# An antibody Fv against the BTB domain of mouse BTBD9

Target, the BTB domain of mouse BTB/POZ domain-containing protein 9: GDVTFVVEKKHFPAHRVILAARCQYFRALLYGGMRESQPEAEIPLQDTTAEAFTMLLRYIYTGRATLTD

Starting Fv: VH: EVKLEESGGGLVQAGGSMKLSCVASGFTFSDYAMNWVRQSPEKGLEWVAEIRNKANNYATHYAESVKGRFSISRDDSRSTVYLQMNNLRAEDTGIYYCTRTMGFLPRTFLYWGQGTSVTVSS VL: DIVLTQSPASLAVSPGQRATISCRPSESLIGDNIDYLNWFQQKPGQPPKLLIYAPFLLASGVPARFTGSGSGTDFSLNIHPMEEDDIAMYFCQQGSKGPVTFGGGTKLEIK

In silico complex, binder last:
Amino acid sequence: GDVTFVVEKKHFPAHRVILAARCQYFRALLYGGMRESQPEAEIPLQDTTAEAFTMLLRYIYTGRATLTD
Amino acid sequence: EVKLEESGGGLVQAGGSMKLSCVASGFTFSDYAMNWVRQSPEKGLEWVAEIRNKANNYATHYAESVKGRFSISRDDSRSTVYLQMNNLRAEDTGIYYCTRTMGFLPRTFLYWGQGTSVTVSS
Amino acid sequence: DIVLTQSPASLAVSPGQRATISCRPSESLIGDNIDYLNWFQQKPGQPPKLLIYAPFLLASGVPARFTGSGSGTDFSLNIHPMEEDDIAMYFCQQGSKGPVTFGGGTKLEIK
């Protein structure tokens, strides 16, 4: 990946193009000219849990909210 | 620990003015948009105003019902957001909450203060 | 403005059973791949507390017996198993389109 999120001290590598294509918030964050738009940025997120963020990334990448059942 | 403490509410006559304050702690205040949301038995929960952070030029937005009468402002050096309320009406009566959104998703009100009560008498 | 219609207005559920609360926006929230539909719990004398956001993600410290689901024009909050601590008002809220709006609330009680 070309960006890494840090949630509860865990690292979540991801792809700017996929996030930006599927979420307007990430498009603004990653391509809006802020420090988060720099190559190889590490972006700390403090308002969520590692478990919730895993589910969010899975949903953005696959379109599935959960794999239970 | 994130904490939001509202103050400045009370009883005011219709047509009067009142200024609410909300002191924030436990996070980097200047990085976050701040909002006011009010609650009454008649109208339920109602978003009132937003002020964005410095990076977004402190842009402000208001509910149509308060536009022109209310003014939101902030002082990042004091970690405080304000709501100046002018030409108050009975329908402005309610509990006013200061809220902070999540830093990575829009309009998701994560932290709330305990609220300050505003009563507008005629 | 988007009107959020919650149903039922009041619900009584026995402990251990399932409670289901519906939130229906007046128009589809689809516009991003994420519907910004959130759920709040409010107990008497307290501010609202965020439970579920976007619209299936669990807020920190909220028990896993709370689940959110739905998309577009039909969203649900599920509580299973129901516990006495869950007696409260529940509100949905949207942040996807236009000004932020809230549902009218659902009162959840023990049967």
């Amino acid at each position: 990946g070309d960006v890494t999120f840090v949630v509860e001290k865990k690292h979540f590598p991801a792809h700017r193009v996929i996030l930006a294509a599927r979420c307007q918030y990430f498009r603004a964050l990653l391509y809006g000219g802020m420090r988060e738009s720099q190559p190889e940025a590490e972006i700390p997120l403090q308002d969520t849990t590692a478990e919730a963020f895993t589910m969010l990334l899975r949903y953005i990448y696959t379109g599935r909210a959960t794999l239970t059942d | 620990e994130v904490k939001l403490e509202e103050s400045g509410g009370g009883l005011v006559q219709a047509g009067g003015s009142m200024k609410l304050s909300c002191v924030a702690s436990g996070f980097t205040f200047s990085d976050y948009a701040m909002n006011w949301v009010r609650q009454s038995p008649e109208k339920g929960l109602e978003w009132v105003a937003e002020i964005r952070n410095k990076a977004n030029n402190y842009a402000t937005h208001y509910a149509e019902s308060v536009k022109g009468r209310f003014s939101i402002s902030r002082d990042d050096s004091r970690s405080t957001v304000y709501l100046q309320m002018n030409n108050l009406r009975a329908e402005d009566t309610g509990i006013y909450y200061c809220t902070r959104t999540m830093g990575f998703l829009p309009r998701t009100f994560l932290y709330w203060g305990q609220g300050t009560s505003v009563t507008v008498s005629s | 403005d988007i009107v959020l219609t919650q149903s039922p207005a009041s619900l009584a559920v026995s402990p251990g059973q399932r409670a289901t609360i519906s939130c229906r926006p007046s128009e589809s929230l689809i516009g991003d791949n994420i519907d910004y539909l959130n759920w709040f719990q409010q107990k008497p004398g307290q501010p609202p507390k965020l439970l579920i956001y976007a619209p299936f993600l669990l807020a920190s410290g909220v028990p896993a017996r709370f689940t959110g689901s739905g998309s577009g024009t039909d969203f649900s909050l599920n509580i299973h198993p129901m516990e006495e601590d869950d007696i409260a008002m529940y509100f949905c809220q949207q942040g996807s389109k236009g000004p932020v709006t809230f549902g009218g609330g659902t009162k959840l009680e023990i049967k």

The site combines helical residues, including Gln24, Tyr25, Glu51, Leu56 and Tyr59, with a loop from Leu45 to Thr49. Binder residues are always marked heavy or light, and all others belong to the target. Numbering runs sequentially along each chain.

All structures and binding effects here are computed by a model, not measured. Each variant is compared with the parent sequence, meaning the best design up to that point.

## Light CDR1 and heavy CDR3

The first variant swaps light aspartate 32 to glutamate and light asparagine 33 to aspartate. By the model, it is about as likely to bind as the parent sequence, which stays. Light Glu32 only grazes Arg22, while light Asp33 takes over the hydrogen bond to the Gln24 backbone. That handover may offset the loss of other contacts, including those of light Ile34.

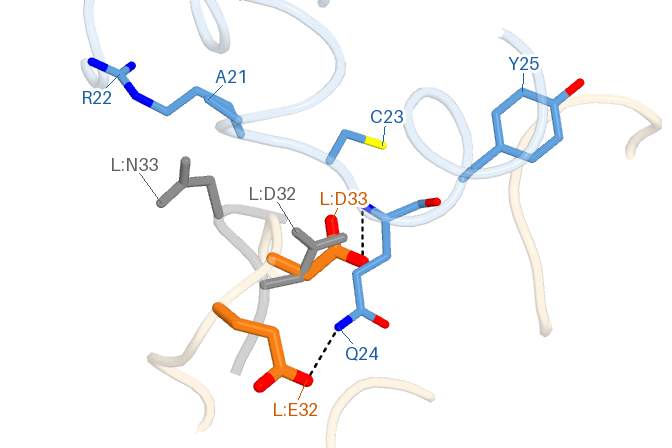
Light Asp32 to Glu and Asn33 to Asp beside Arg22 and Gln24, with old side chains gray, new ones orange and target residues blue. In every panel, a dashed line is a polar contact in that particular model; the text counts only contacts that most of the models share.

With heavy phenylalanine 104 to serine and light leucine 57 to valine, predicted binding becomes far less likely. In the parent sequence, heavy Phe104 nestles among Tyr25, Leu45, Asp47, Thr48 and Leu56, and light Leu57 rests against Ala52, Met55 and Leu56. The variant has no reliable placement, plausibly because both swaps remove nonpolar bulk.

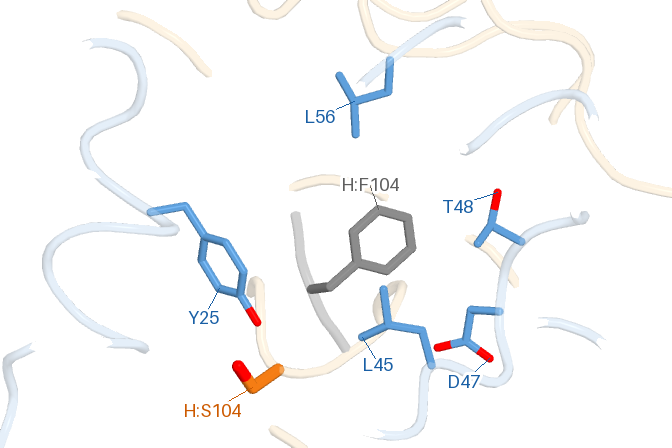
Heavy Phe104 to Ser near Tyr25, Leu45 and Leu56, overlaid on the parent's pose.

Heavy phenylalanine 104 to tyrosine, together with light aspartate 32 to glycine, is less likely to bind in the model. Its position on the target is uncertain. The added hydroxyl may suit the largely nonpolar pocket poorly, and glycine lacks the side chain that bonded to Gln24.

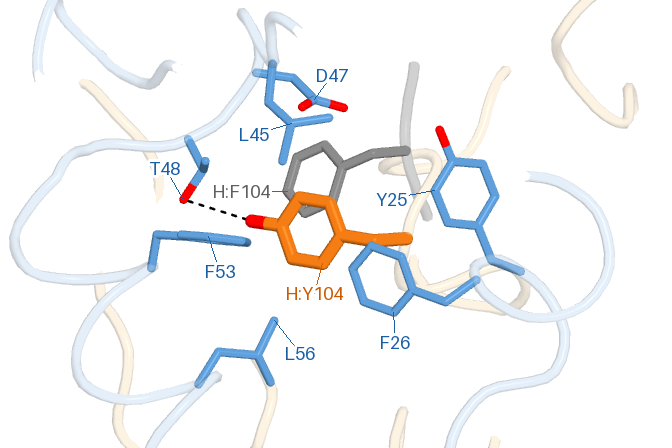
Heavy Phe104 to Tyr among Tyr25, Phe26, Leu45, Phe53 and Leu56.

Swapping heavy methionine 102 to tyrosine and light aspartate 32 to arginine lowers the modelled chance of binding. The old residues meet Asp47 and Gln24, respectively, but the new contacts cannot be read with confidence. A positive charge near Arg22 and Arg27 is one possible cost.

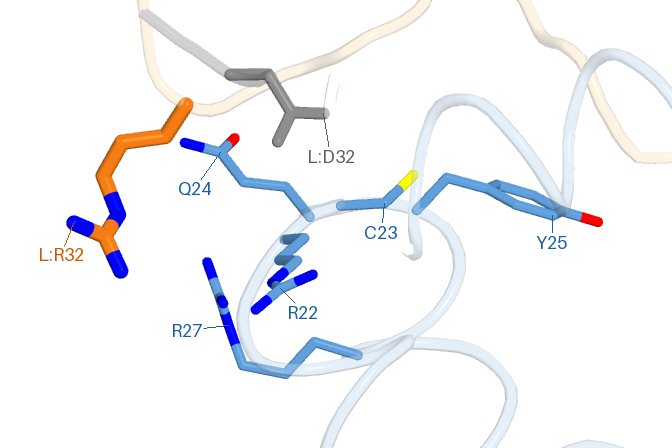
Light Asp32 to Arg near Arg22, Gln24 and Arg27, overlaid on the parent's pose.

Next come heavy phenylalanine 104 to tyrosine and light tyrosine 53 to phenylalanine, a pair the model finds far less likely to bind. No dependable pose emerges. One swap puts a hydroxyl into the pocket, while the other removes one from a framework residue that hydrogen-bonds to Thr48. Either could contribute.

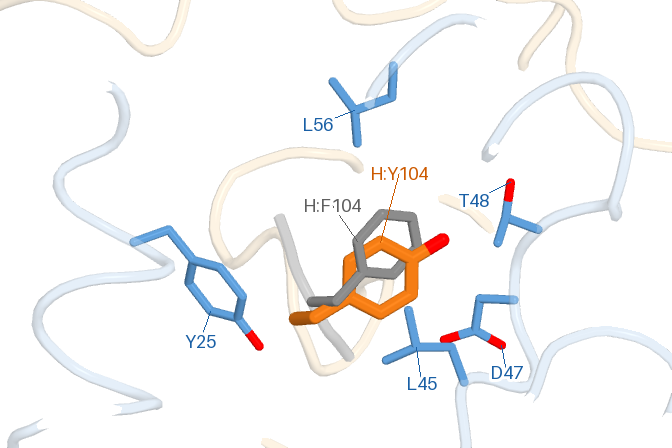
Heavy Phe104 to Tyr near Tyr25, Thr48 and Leu56, overlaid on the parent's pose.

A variant with heavy arginine 100 to asparagine and light aspartate 32 to proline is predicted to be less likely to bind. The model cannot settle where it sits. Neutral asparagine cannot keep the salt bridge to Asp47, and proline may distort the loop facing Gln24.

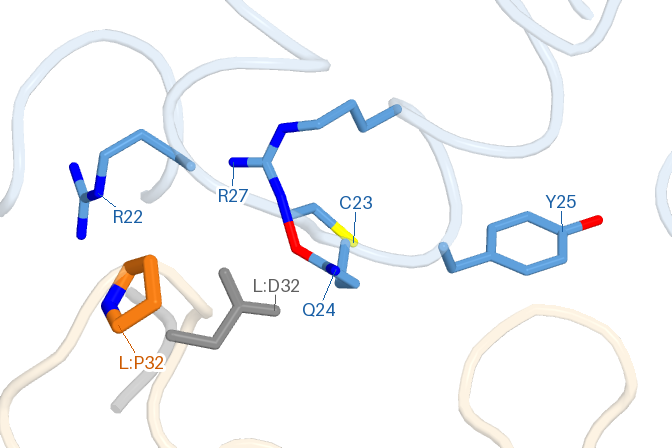
Light Asp32 to Pro beside Cys23, Gln24 and Arg27.

For heavy leucine 105 to serine plus heavy leucine 110 to tyrosine, the computed likelihood of binding falls. These leucines brush Tyr25 and lean on Asp47, respectively. Without a trustworthy pose the cause is unclear, and the starting design remains the parent sequence.

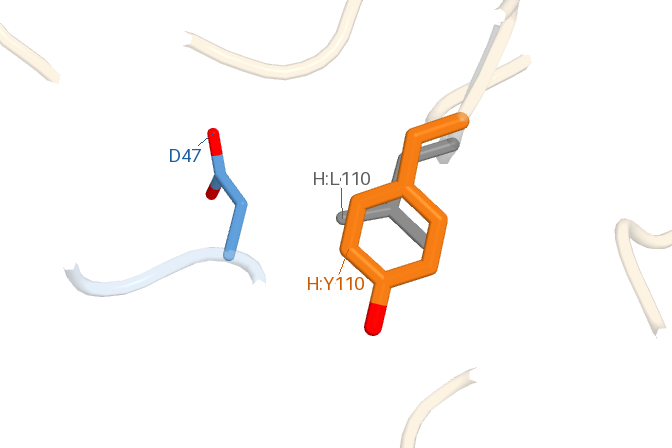
Heavy Leu110 to Tyr next to Asp47.

## Light CDR1, light CDR2 and heavy CDR1

Light asparagine 33 to glycine with light leucine 58 to arginine is more likely to bind, by the model, and becomes the parent sequence. Light Leu58 hardly reaches Ala52, whereas the arginine forms a salt bridge with Glu51. Light Gly33 gives up contact with Arg22 but keeps its backbone hydrogen bond to Tyr59. The new charge pair is a plausible cause, though neither swap is tested alone.

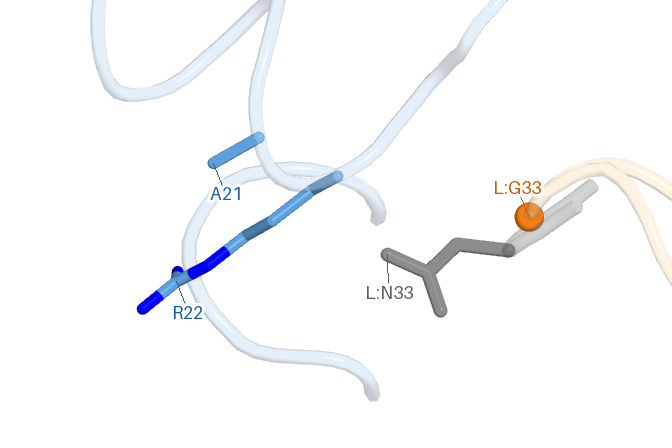
Light Asn33 to Gly near Ala21 and Arg22.

Light glycine 31 to serine leaves the predicted chance of binding essentially unchanged and is not kept. Neither residue makes lasting contact with the target.

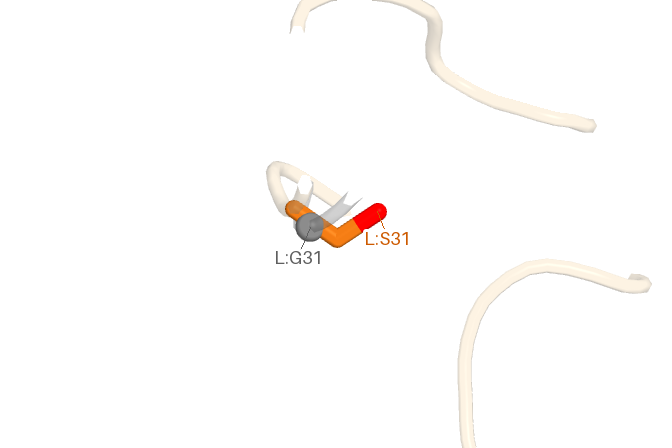
Light Gly31 to Ser, with no target residue close enough to draw.

Combining heavy tyrosine 32 to lysine with light proline 55 to methionine makes binding more likely in the model, and both swaps carry forward. Light Met55 lies against Tyr59, where the proline had no stable contact. Heavy Lys32, like the tyrosine, only skims Asp47. Heavy Phe104 also gains contact with Phe26 and Phe53.

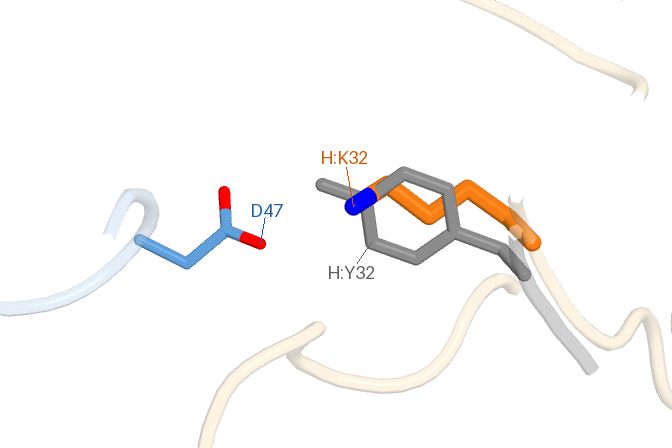
Heavy Tyr32 to Lys near Asp47.

Changing heavy lysine 32 back to tyrosine gives a variant the model rates less likely to bind, so lysine stays. This isolates a benefit from the lysine. Both residues sit at the fringe of Asp47, so direct contacts explain little, but longer-range attraction to that acidic residue could account for it.

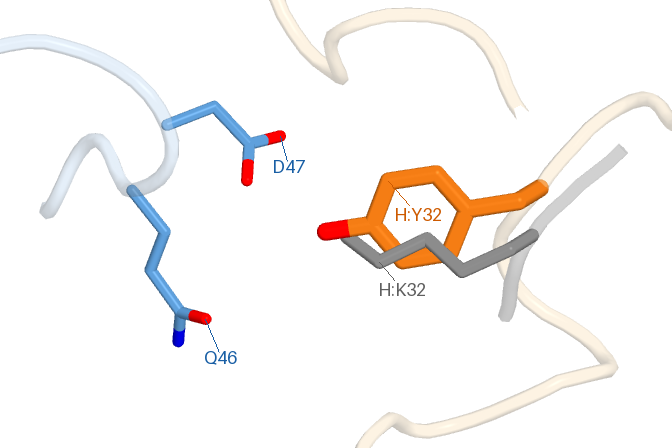
Heavy Lys32 to Tyr near Gln46 and Asp47.

Light methionine 55 to phenylalanine, on its own, raises the predicted likelihood of binding and gives the next parent sequence. The ring keeps the contact with Tyr59 and extends it to Ala65. A broad, flat side chain probably covers this nonpolar patch better.

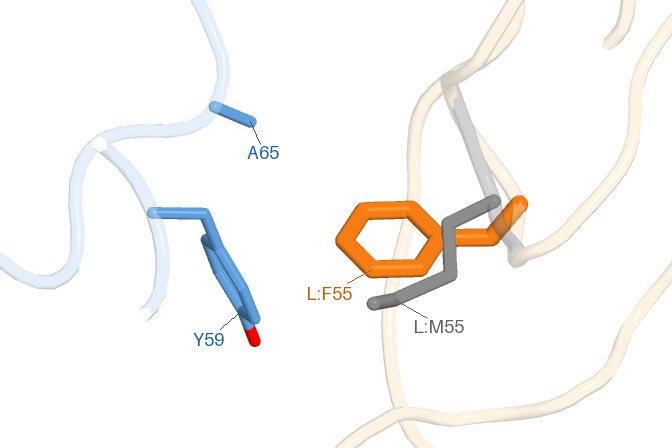
Light Met55 to Phe against Tyr59 and Ala65.

## The Asp47 loop and the helices around it

Heavy arginine 100 to tyrosine and light phenylalanine 55 to tyrosine together are less likely to bind, according to the model. The salt bridge to Asp47 disappears, and light Tyr55 makes only glancing contact with Tyr59 and Ala65. Either loss could explain the drop.

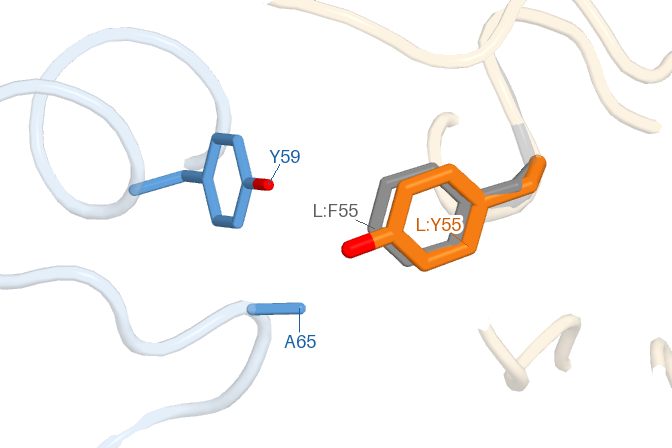
Light Phe55 to Tyr beside Tyr59 and Ala65.

When heavy lysine 32 goes to alanine and light aspartate 32 to phenylalanine, modelled binding is far less likely. In the current parent sequence, light Asp32 has a backbone hydrogen bond with Gln24 and a salt bridge with Arg27. The ring touches Ala21, Cys23, Gln24 and Arg27 but makes neither bond. Alanine also removes the positive charge near Asp47, so the variant may suffer in both places.

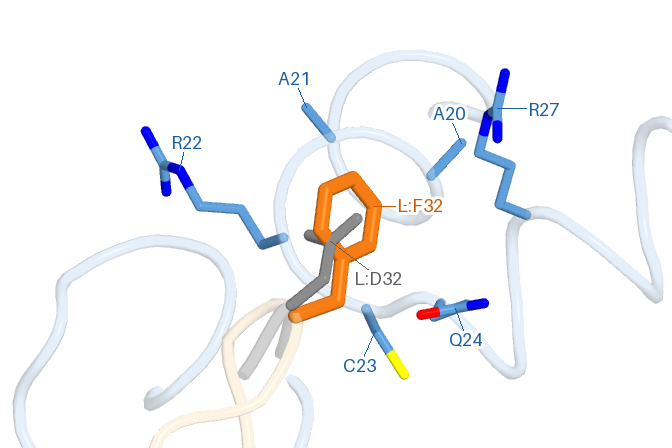
Light Asp32 to Phe among Ala21, Cys23, Gln24 and Arg27.

The model judges heavy threonine 101 to phenylalanine with light tyrosine 36 to phenylalanine less likely to bind. Faint contacts vanish, with Asp47 for the first and with Cys23 and Tyr25 for the second. Heavy Tyr111 now meets Asp47 and heavy Phe104 loses Phe26, which suggests a shift in heavy CDR3.

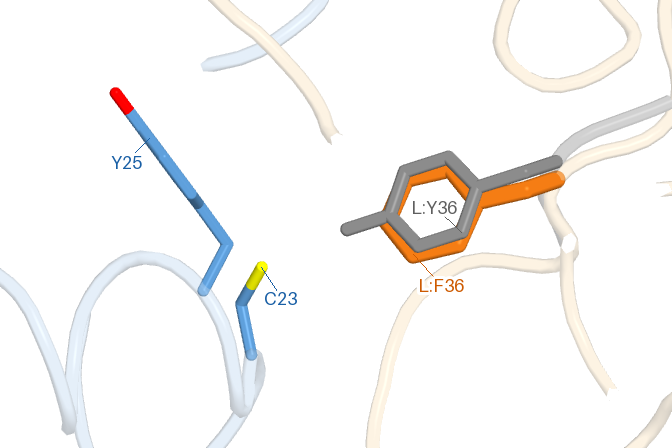
Light Tyr36 to Phe near Cys23 and Tyr25.

Heavy glycine 103 to tyrosine, paired with light serine 60 to leucine, is far less likely to bind by the model's estimate. Heavy Tyr103 keeps the backbone bond to Asp47 and adds a hydrogen bond to Glu36, while light Leu60 sits closer against Thr49. These contacts do not explain the fall. The heavy loop may need glycine's backbone freedom.

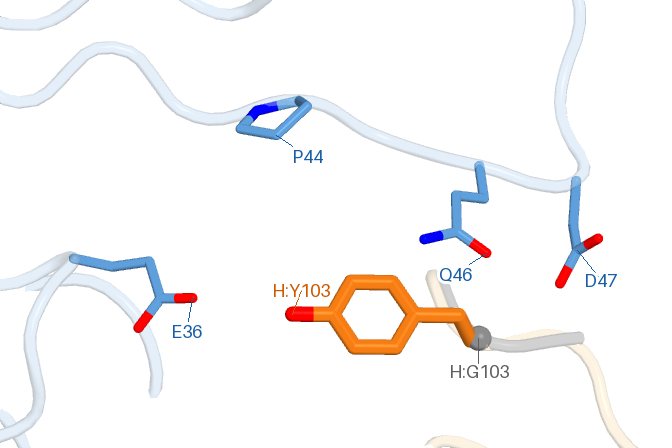
Heavy Gly103 to Tyr near Glu36, Gln46 and Asp47.

With heavy proline 106 to phenylalanine and light arginine 58 to glycine, the predicted chance of binding drops. The ring reaches Gln24 as well as Tyr25, but the salt bridge to Glu51 is gone. Light Asp32 also loses its backbone bond with Gln24, and heavy Phe104 its contact with Phe26. These losses seem to outweigh the added packing, and the parent sequence stands.

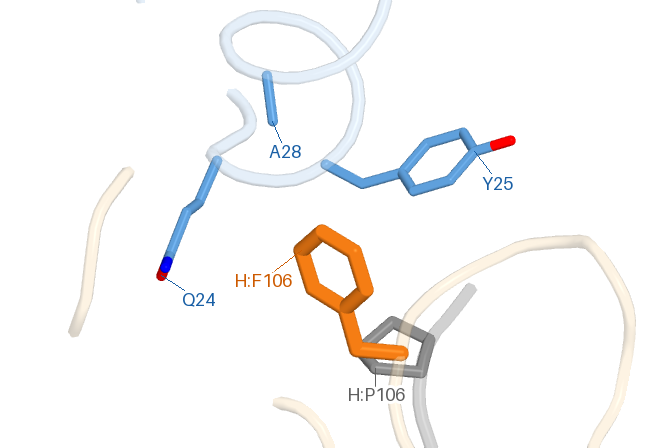
Heavy Pro106 to Phe beside Gln24, Tyr25 and Ala28.

## The whole interface

The best design carries heavy Lys32 and light Gly33, Phe55 and Arg58. By the model, it is far more likely to bind than the starting Fv, and its interface is predicted with confidence.

Final Fv: VH: EVKLEESGGGLVQAGGSMKLSCVASGFTFSDKAMNWVRQSPEKGLEWVAEIRNKANNYATHYAESVKGRFSISRDDSRSTVYLQMNNLRAEDTGIYYCTRTMGFLPRTFLYWGQGTSVTVSS VL: DIVLTQSPASLAVSPGQRATISCRPSESLIGDGIDYLNWFQQKPGQPPKLLIYAFFLRASGVPARFTGSGSGTDFSLNIHPMEEDDIAMYFCQQGSKGPVTFGGGTKLEIK

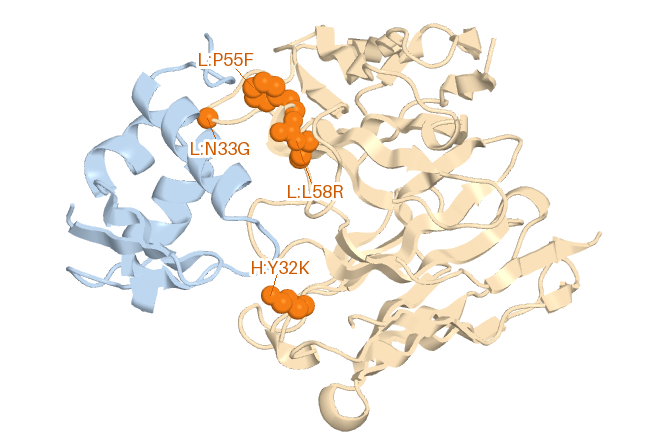
The final complex, with the target pale blue, the binder pale orange and the side chains that differ from the start as orange spheres.

The predictions favor a nonpolar center. Heavy Phe104 fills the pocket lined by Tyr25, Phe26, Leu45, Phe53 and Leu56, while light Phe55, Phe56 and Leu57 cover the surface from Ala52 to Tyr59 and Ala65. At light 55, phenylalanine is preferred to methionine.

Around this center, they favor complementary charges: heavy Arg100 and Lys32 toward Asp47, light Arg58 toward Glu51, and light Asp32 toward Arg27. Heavy Gly103 and light Tyr53 add hydrogen bonds to Asp47 and Thr48.

The predictions argue against removing those charges, shrinking the central side chains, adding a hydroxyl at heavy 104 or light 55, and putting rings at heavy 101, 103 or 106. Most of these cautions come from paired swaps, so each is tentative. Extra contacts alone do not make a variant more likely to bind in the model.